The target was a bacterial Fic family protein, with this sequence: MKPTEINDRKYFQEYHKRIGKNVEALWKNADLKNGKVELMYHIISSAVYSSNIEGNPLDLNSYMNFRLAKRKATKMEKEIKDLEQAYEFAKVHAFSEKNFLQAHEKLSATYLIKSKRGKYRTGKIGVFSESGLVYLAVEPELVKKEMKLFFASLKKILKEKLNTEKAFYFASLYHLKFVHIHPFADGNGRAARLLEKWFLAKFLGVNAWKISSEQFYKEHQQEYYNNINLGVNYYELNYDKCLPFLEMLPKALKKN
The binder, a designed miniprotein, started from this sequence: MKKITLKEFKELLRKYYPEAFETYTDIQIERRHKFFSKSRNKEQIEKLIKFLSKNGIFSISRW

Computed backbone of the complex, before any changes:
């Protein structure tokens, strides 16, 4: 089953039973509007951890030292800085396809050739683990169509009034649908994690950017990959297994 | 002898999959070399690159 053919609300009742009934309390108890750490620091942390998931080894303290030093960036520092700039862009622009492509153009500048930035891929893409090919995404000839359907559906949801539980449910569901389309030549994981927060911020306000979801995904990286993996290709995805992934986003609100 | 160097990895890409250089910068090519070399010798990486080229799998990604 293709992600764009699923009933987006099919899994909400089970989500509610498993974790969704607790999401409002988790959000309130996290109390992010009164947190001691400034929003800018949360954005930097998001960029670092999201880049760490993709193989950039630079830790948060080392990146912060670079930011304070005001010297020329290394390639690894530039990669994180590009993603930070994409988060800052998203924070002050409405969530839309146009703005999302512009955010991808920013975040991918270090690892994609200019003509591939902010543009949908023209070639096939495979997702690999260390053991080999685990997922083959939609063929490139259909990427524009599937992304049109994706954003048409998302645009309708963005016009609704969502409570906190539904905002979390749809944010994680659309993160999952996006990574299964895999529409860019690279940067799909970083773009998906940005999309998730951008969606949340539309409904929950600026404090949504303080959610440590990227850190949580990094700290549970094998679980994160396992929970996204719902089938071997775009047409054989089993979304009846999606709940473990959807539950991860609210769990990121819990304190350690 | 069995581990592929970055130079050898790039030579295989130039021969079998030159599209990589029209898509990715050196930082991403280096990252892919490190990722695939953890558990693969040179022959296995050559087979992988040929497989990608033959099947038109233009890009390699992680979740």
């Amino acid at each position: 089953m293709k992600p764009t053919e699923i009933n987006d609300r099919k899994y909400f009742q089970e989500y509610h039973k498993r974790i969704g009934k607790n999401v409002e309390a988790l959000w309130k108890n996290a109390d992010l509007k009164n947190g001691k750490v400034e929003l800018m620091y949360h954005i930097i942390s998001s960029a670092v951890y999201s880049s760490n998931i993709e193989g950039n080894p630079l830790d948060l303290n080392s990146y912060m030292n670079f930011r304070l030093a005001k010297r020329k960036a290394t390639k690894m520092e530039k990669e994180i800085k590009d993603l930070e700039q994409a988060y800052e862009f998203a924070k002050v622009h409405a969530f839309s396809e146009k703005n999302f492509l512009q955010a991808h153009e920013k975040l991918s500048a270090t690892y994609l050739i200019k003509s591939k930035r902010g543009k949908y891929r023209t070639g096939k893409i495979g997702v690999f683990s260390e053991s080999g090919l685990v997922y083959l995404a939609v063929e490139p000839e259909l990427v524009k169509k599937e992304m049109k359907l994706f954003f048409a559906s998302l645009k309708k949801i963005l016009k609704e009034k969502l409570n906190t539980e539904k905002a979390f449910y749809f944010a994680s569901l659309y993160h999952l649908k996006f990574v299964h389309i895999h529409p860019f030549a690279d940067g799909n994981g970083r773009a998906a994690r940005l999309l998730e927060k951008w969606f949340l911020a539309k409904f929950l306000g600026v404090n949504a950017w303080k959610i440590s979801s990227e850190q949580f995904y990094k700290e549970h990286q094998q679980e994160y990959y396992n929970n996204i993996n719902l089938g071997v290709n775009y047409y054989e995805l089993n979304y009846d297994k999606c709940l473990p992934f959807l539950e991860m986003l609210p769990k990121a609100l819990k304190k350690n | 002898m069995k581990k592929i160097t970055l130079k050898e990895f790039k030579e295989l890409l130039r021969k079998y999959y030159p599209e990589a250089f029209e898509t990715y910068t050196d930082i991403q090519i280096e990252r892919r070399h490190k990722f695939f070399s953890k558990s693969r010798n040179k022959e296995q990486i050559e087979k992988l690159i040929k497989f990608l080229s033959k099947n038109g799998i233009f890009s390699i990604s992680r979740w």
Structures and outcomes alike were computed, not measured: each change was judged by how a structure prediction model rated the resulting interface.

The first variant carried two substitutions on the binder's helix 3, I27K and R31I. Ile27 had packed against the target's Lys75, Thr110 and Tyr111, while Arg31 had formed a salt bridge with the target's Glu79, with the like-charged Arg190 close by. The variant was predicted to impair binding severely, so the starting design remained the current lead. The model could not settle on a trustworthy placement, which leaves no new contacts to compare. A likely reason is charge: Lys27 would sit near the target's Lys75, and Ile31 cannot pair with Glu79.

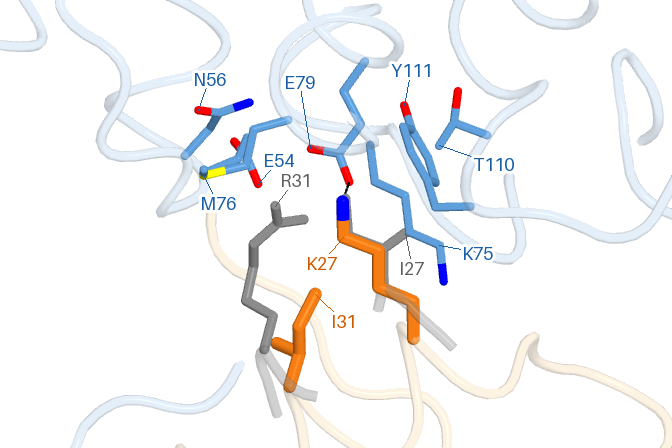
Close-up of I27K and R31I, old side chains gray and new ones orange, with target residues including Lys75, Glu79, Thr110 and Tyr111 in blue. These views use one predicted model apiece and draw its polar contacts as dashes; the text counts only contacts that most of the models share.

Next came R31H with F35P, again on helix 3. Arg31 had its salt bridge with Glu79, and Phe35 packed against the target's Ser129 and Glu130. Predicted affinity fell sharply, and the lead did not change. His31 now rested against Lys75, while Pro35 held no lasting contact. Nearby, Phe36 lost its packing on the target's Phe128, and Arg40 lost its hydrogen bond to the backbone of Glu130. Proline fits poorly inside a helix, so a disturbed helix 3 is a plausible cause, though the two substitutions were not separated.

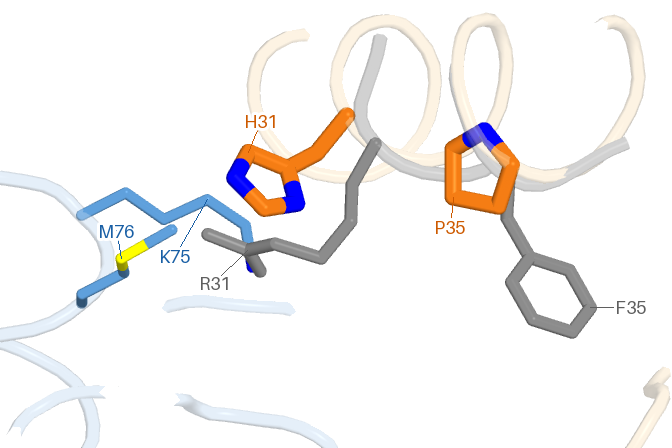
Close-up of R31H and F35P, with the old binder laid onto the new pose and the target's Lys75 and Met76 shown.

The following variant combined E22D on helix 2, F35L on helix 3 and S61G on the binder's strand. Glu22 only grazed the target's Ile113 and Lys116. Phe35 packed on Ser129 and Glu130. Ser61 paired through its backbone with the target's Gly126 and Phe128, and its side chain packed on Ile125 and hydrogen-bonded to His182. The variant ranked worse than the current lead, which stayed in place. Asp22 still grazed Ile113, and Leu35 packed on Phe128 and Glu130. Gly61 kept the backbone pairing but lost the rest, presumably because glycine has no side chain to offer. Contacts from Thr23 and Tyr24 also disappeared, so the loss cannot be pinned on one change.

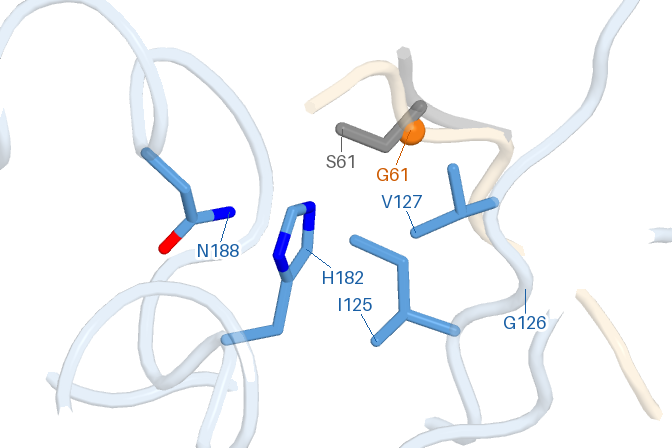
Close-up of S61G beside the target's Ile125, Gly126, Val127 and His182.

Then I27W was paired with R40Q. Ile27 packed on Lys75, Thr110 and Tyr111; Arg40, in the loop after helix 3, hydrogen-bonded through its side chain to the backbone of Glu130. Predicted affinity was essentially unchanged, and the substitutions were not carried forward. Trp27 packed on Lys75, Met76 and Thr110 and added a hydrogen bond to Glu79, while Gln40 merely brushed Glu130. Tryptophan is large and mostly apolar but can also hydrogen-bond, which may be why it could stand in for isoleucine here.

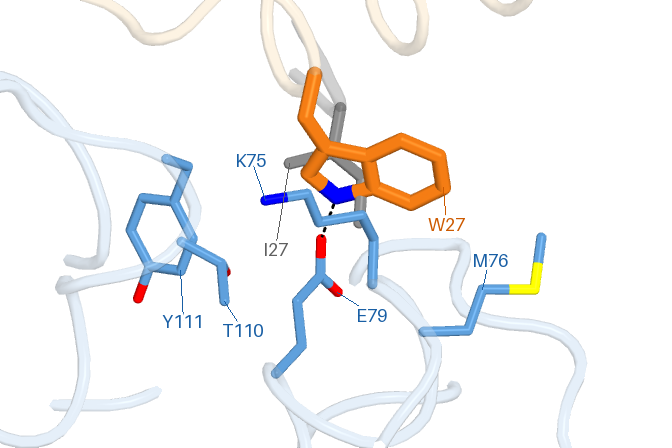
Close-up of I27W with the target's Lys75, Met76, Glu79, Thr110 and Tyr111.

Another variant made two Phe-to-Leu substitutions, F35L and F58L. Phe35 packed on Ser129 and Glu130, and Phe58, in the loop leading into the strand, paired backbone to backbone with the target's Lys124. The pair was predicted to destabilize the complex, and the lead was kept. Leu35 had no lasting contact, whereas Leu58 preserved the backbone pairing and packed on Gly123. Thr25 lost its packing on Thr110, but Arg62 gained a hydrogen bond to the backbone of Phe128. With gains and losses mixed, the contacts do not fully explain the drop.

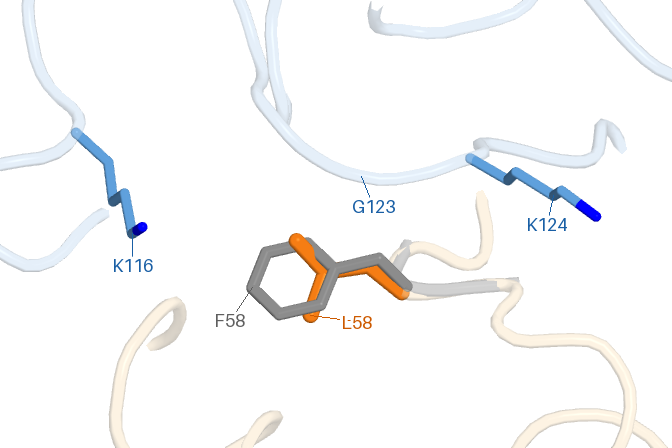
Close-up of F58L with the target's Lys116, Gly123 and Lys124.

Attention moved to the binder's C-terminal end with I57Y, S61Q and W63V. Ile57 packed on the target's Ile125 and Leu136. Ser61 had its strand pairing and its contacts with Ile125 and His182. Trp63 lay across a broad patch that included Val127, Tyr135, His180, Tyr225 and Ile228. This variant ranked worse, leaving the current lead as it was. Tyr57 packed on Gly123, Ile125 and Ala185, and Gln61 reached Val127 and Tyr225 but kept only part of the strand pairing. Val63 packed on Gln222 alone. Valine is far smaller than tryptophan, so it probably could not cover the same patch, although the other two changes may have contributed.

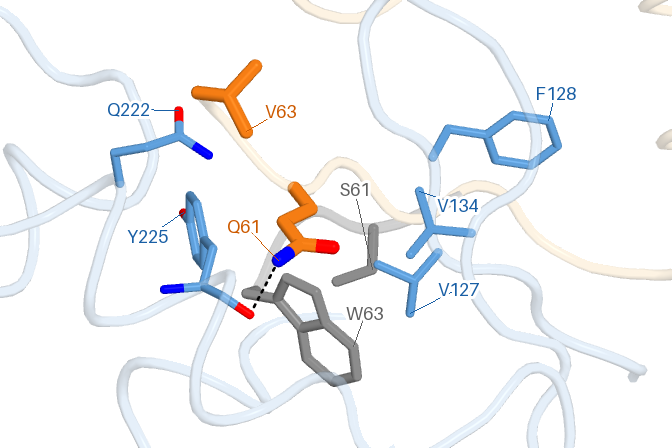
Close-up of W63V and S61Q, with the old binder laid onto the new pose and target residues including Val127, Gln222 and Tyr225.

The next set was R31A, F36W and R40I. Arg31 held its salt bridge with Glu79, Phe36 packed on Phe128, and Arg40 hydrogen-bonded to the backbone of Glu130. The variant was predicted to impair binding, and nothing was carried forward. Ala31 packed on Lys75, while Trp36 and Ile40 made no lasting contact. Gln28 swapped its hydrogen bond with Asp186 for one with Lys75. Neither alanine nor isoleucine can replace the polar contacts of arginine, which may account for part of the loss.

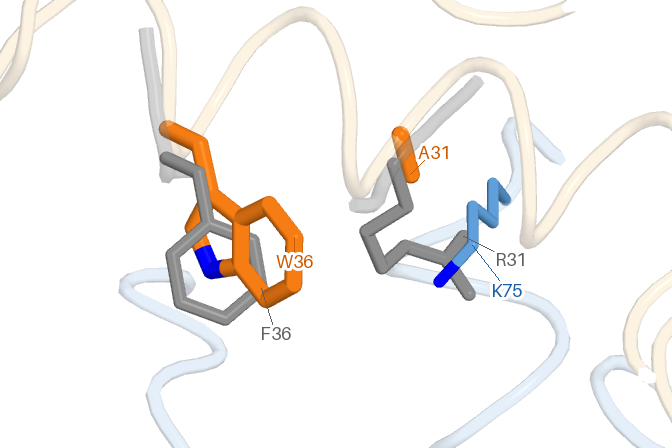
Close-up of R31A and F36W, with the old binder laid onto the new pose and the target's Lys75 shown.

F36R, I57T and F58L were then tried together. Phe36 packed on Phe128, Ile57 on Ile125 and Leu136, and Phe58 had its backbone pairing with Lys124. The result was a large predicted loss, so the lead was retained. Arg36 found no stable partner, and neither did Leu58, whose backbone pairing vanished. Thr57 did hydrogen-bond to the backbone of Lys124, and Glu30 formed a new salt bridge with Lys75, but Phe35 let go of Ser129 and Glu130. A charged arginine is a poor match for the apolar ring of Phe128, a likely but unisolated factor.

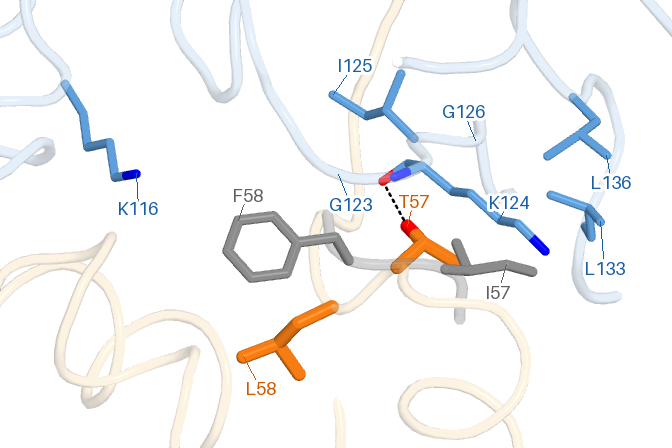
Close-up of I57T and F58L with target residues including Gly123, Lys124, Ile125 and Leu136.

Thr25 was the next position, with T25I joined to R40P. In the loop before helix 3, Thr25 hydrogen-bonded through its side chain to the backbone of Thr110, paired backbone to backbone with Tyr111, and packed on Thr110, Tyr111 and Leu112. Arg40 bonded to the backbone of Glu130. The variant ranked far worse, and the lead stood. The model gave no reliable placement, so the new contacts cannot be read. Neither isoleucine nor proline has a side chain that can hydrogen-bond, and that shared loss is a reasonable suspicion.

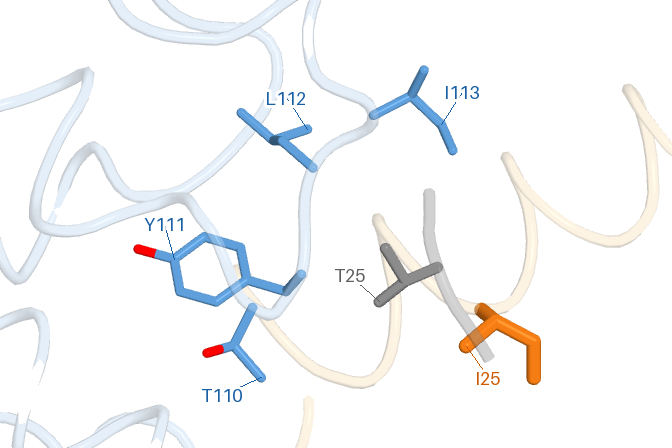
Close-up of T25I, laid onto the earlier design's pose, with the target's Thr110, Tyr111, Leu112 and Ile113.

The same position was revisited with T25W, alongside E22R and R62L. Thr25 made the contacts just described, Glu22 grazed Ile113 and Lys116, and Arg62, near the C-terminus, lightly touched several residues including Glu54 and Tyr225. Predicted affinity dropped steeply, and the lead was unchanged. Trp25 packed on Thr110 through Ile113 but lost both hydrogen bonds. Arg22 and Leu62 still made only light contact. The extra bulk of tryptophan evidently did not make up for the lost polar contacts, if position 25 was the main cause.

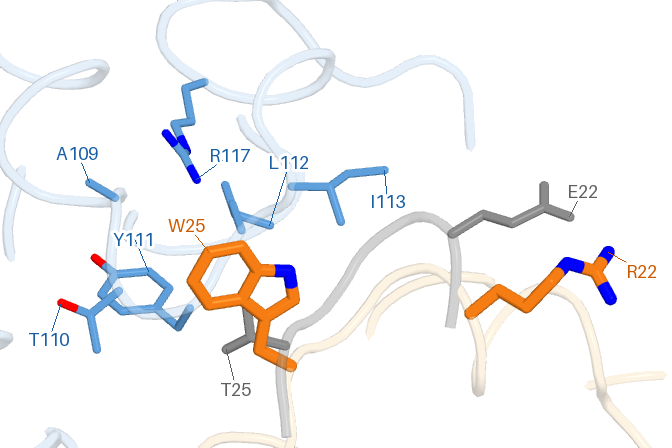
Close-up of T25W and E22R with target residues including Thr110, Tyr111, Leu112 and Ile113.

Three positions changed in the next variant: F36L, F51Q and R62W. Phe36 packed on Phe128, Phe51 on helix 4 packed on Leu133, and Arg62 had its scattered light touches. The variant ranked level with the current lead and was not adopted. Leu36 and Gln51 both lost steady contact, while Trp62 packed on Glu54 and hydrogen-bonded to it. Tryptophan's size and its ability to hydrogen-bond may have offset the losses elsewhere.

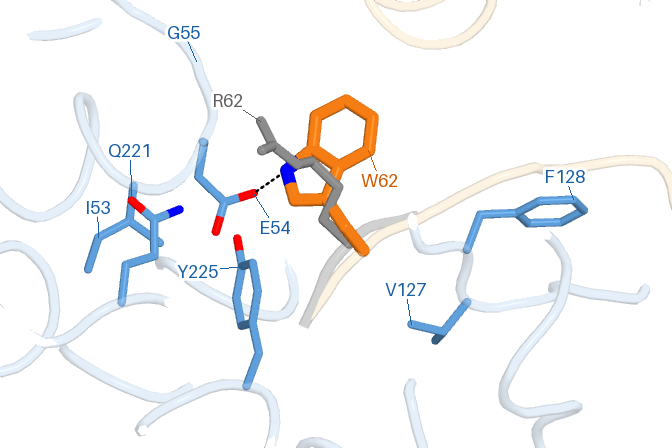
Close-up of R62W with target residues including Glu54, Val127, Phe128 and Tyr225.

T23W came together with F35K. Thr23, on helix 2, paired backbone to backbone with Ile113, and Phe35 packed on Ser129 and Glu130. The variant was predicted to impair binding, so the lead remained. Trp23 packed on Lys116, and Lys35 hydrogen-bonded to the backbone of Glu54. Against that, the Thr23 pairing was gone, and Tyr24 lost its contacts with Leu112, Ala185 and Asp186. Contacts were both won and lost, and they do not show which substitution did the harm.

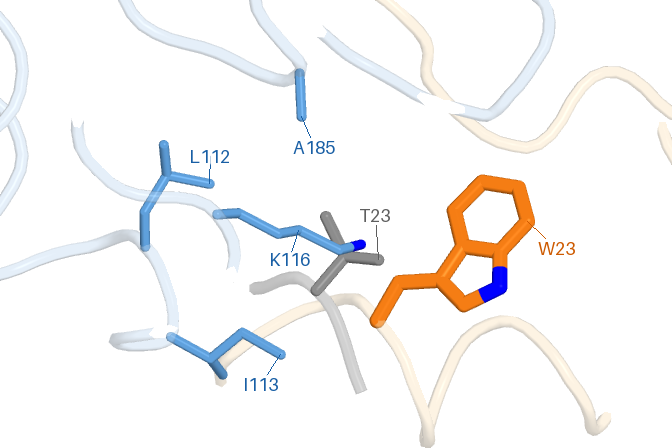
Close-up of T23W with the target's Leu112, Ile113, Lys116 and Ala185.

A gentler change at position 25, T25S, was combined with F21L and S39Y. Thr25 had its hydrogen bonds and packing along Thr110 to Leu112, Phe21 grazed Ile113, and Ser39 hydrogen-bonded to the backbone of Glu130. This variant also ranked worse, and the lead was kept. Ser25 still bonded to the backbone of Tyr111 but no longer touched Thr110 or Leu112. Tyr39 packed on Glu130 without the hydrogen bond, and Leu21 made no lasting contact. Serine keeps threonine's hydroxyl but lacks its methyl group, which may explain the thinner packing.

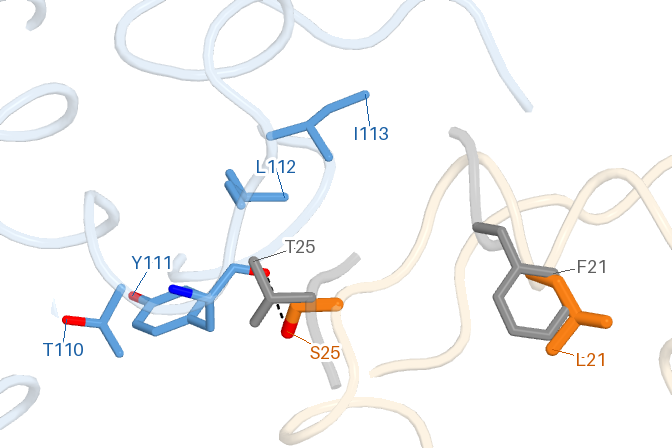
Close-up of T25S and F21L with the target's Thr110, Tyr111, Leu112 and Ile113.

Then came T23D, R32H and R62I. Thr23 paired with the backbone of Ile113, Arg32 on helix 3 formed a salt bridge with Asp186, and Arg62 made its light contacts. This variant was predicted to improve binding and became the current lead. Asp23 formed a salt bridge with Lys116 and packed on it and on Ile113. Ile62 packed on Tyr225. His32 made no steady contact, and Tyr24 lost its contacts. The opposite charges of Asp23 and Lys116 offer a sensible reason for the gain, but the three substitutions were never tested apart.

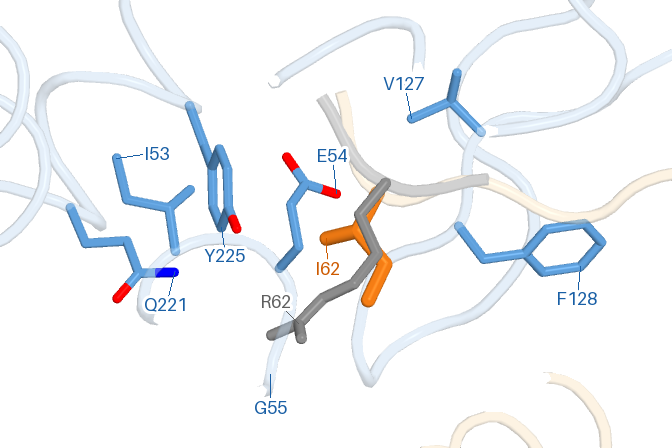
Close-up of R62I with target residues including Ile53, Glu54, Phe128 and Tyr225.

On this new lead, F35W was joined to F51R. Phe35 now packed on Phe128 and Ser129, and Phe51 packed on Leu133. The variant was predicted to destabilize the complex strongly and was set aside. Trp35 only skimmed Phe128, and Arg51 had no steady contact. Asp23 lost its salt bridge with Lys116, and Phe58 lost its pairing with Lys124. Placing a charged arginine by the apolar Leu133 is a plausible contributor.

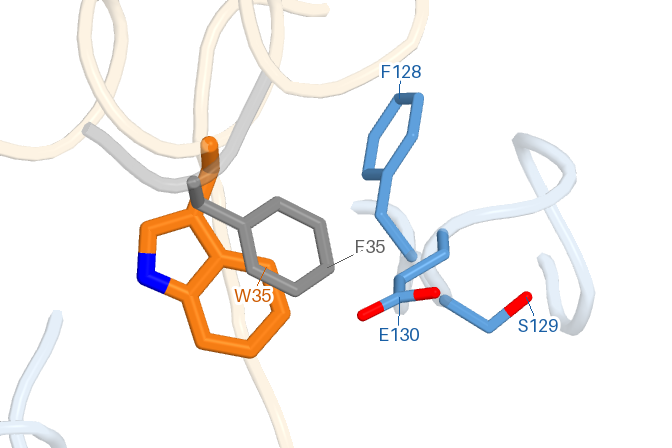
Close-up of F35W with the target's Phe128, Ser129 and Glu130.

F35L and F58L then returned as a pair, this time on the improved lead. Phe35 packed on Phe128 and Ser129; Phe58 packed on Gly123 and paired with the backbone of Lys124. Here the pair brought a predicted gain, and the variant became the current lead. Leu35 touched Phe128 only lightly, Leu58 kept the backbone pairing, and Ile62 gained packing on Glu54. The contacts do not explain the improvement. The same two substitutions had ranked worse on the starting design, so their effect seems to depend on the surrounding sequence.

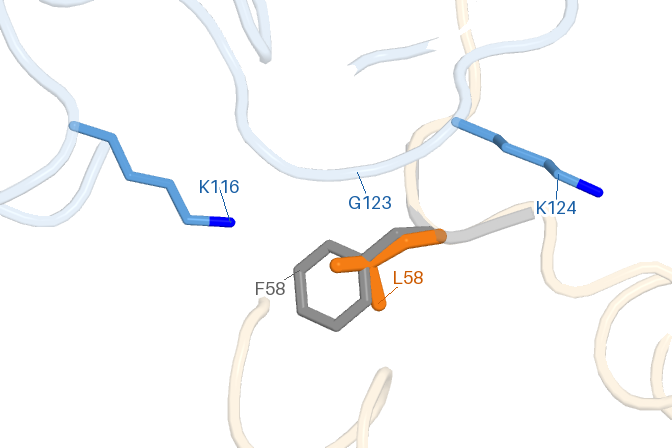
Close-up of F58L with the target's Lys116, Gly123 and Lys124.

That variant was the overall best, and it ranked far better than the starting design. It carried T23D, R32H, F35L, F58L and R62I: MKKITLKEFKELLRKYYPEAFEDYTDIQIERHHKLFSKSRNKEQIEKLIKFLSKNGILSISIW

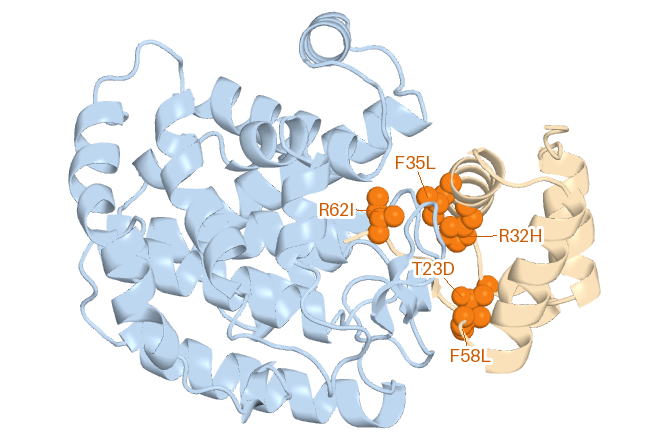
The whole final complex, target pale blue and binder pale orange, with the side chains that differ from the start as orange spheres.

What, then, does this target want from a binder? The predictions favor a small, hydroxyl-bearing residue at position 25, beside Thr110 to Leu112: Thr was kept, and variants with Ile, Trp or Ser all ranked worse, though always with other changes. Position 27 calls for an apolar or aromatic side chain; Ile served, Trp was tolerated, and the variant with Lys failed badly. Position 31 seems to want Arg opposite Glu79, since every variant that replaced it lost ground.

At position 23, Asp suits Lys116, while Trp appeared in a weaker variant. Along the strand, the backbone pairing of 59 and 61 with the target's 124 to 128 segment is worth protecting, with Ser at 61 to reach His182. Trp63 covers a wide, partly aromatic patch, and the one variant that shrank it ranked worse. Position 62 accepted Ile in a gain and Trp in a tie, though Leu appeared in a poor variant.

Near Phe128 and Leu133, the safer choice at 36 and 51 is an uncharged residue, as both variants that put Arg there suffered large predicted losses. Proline is best avoided at 35 and 40. At 35 and 58, Leu helped only in the later background, so a substitution that fails once may merit another try after the lead changes. Most of these lessons come from combined substitutions, and all of them remain predictions.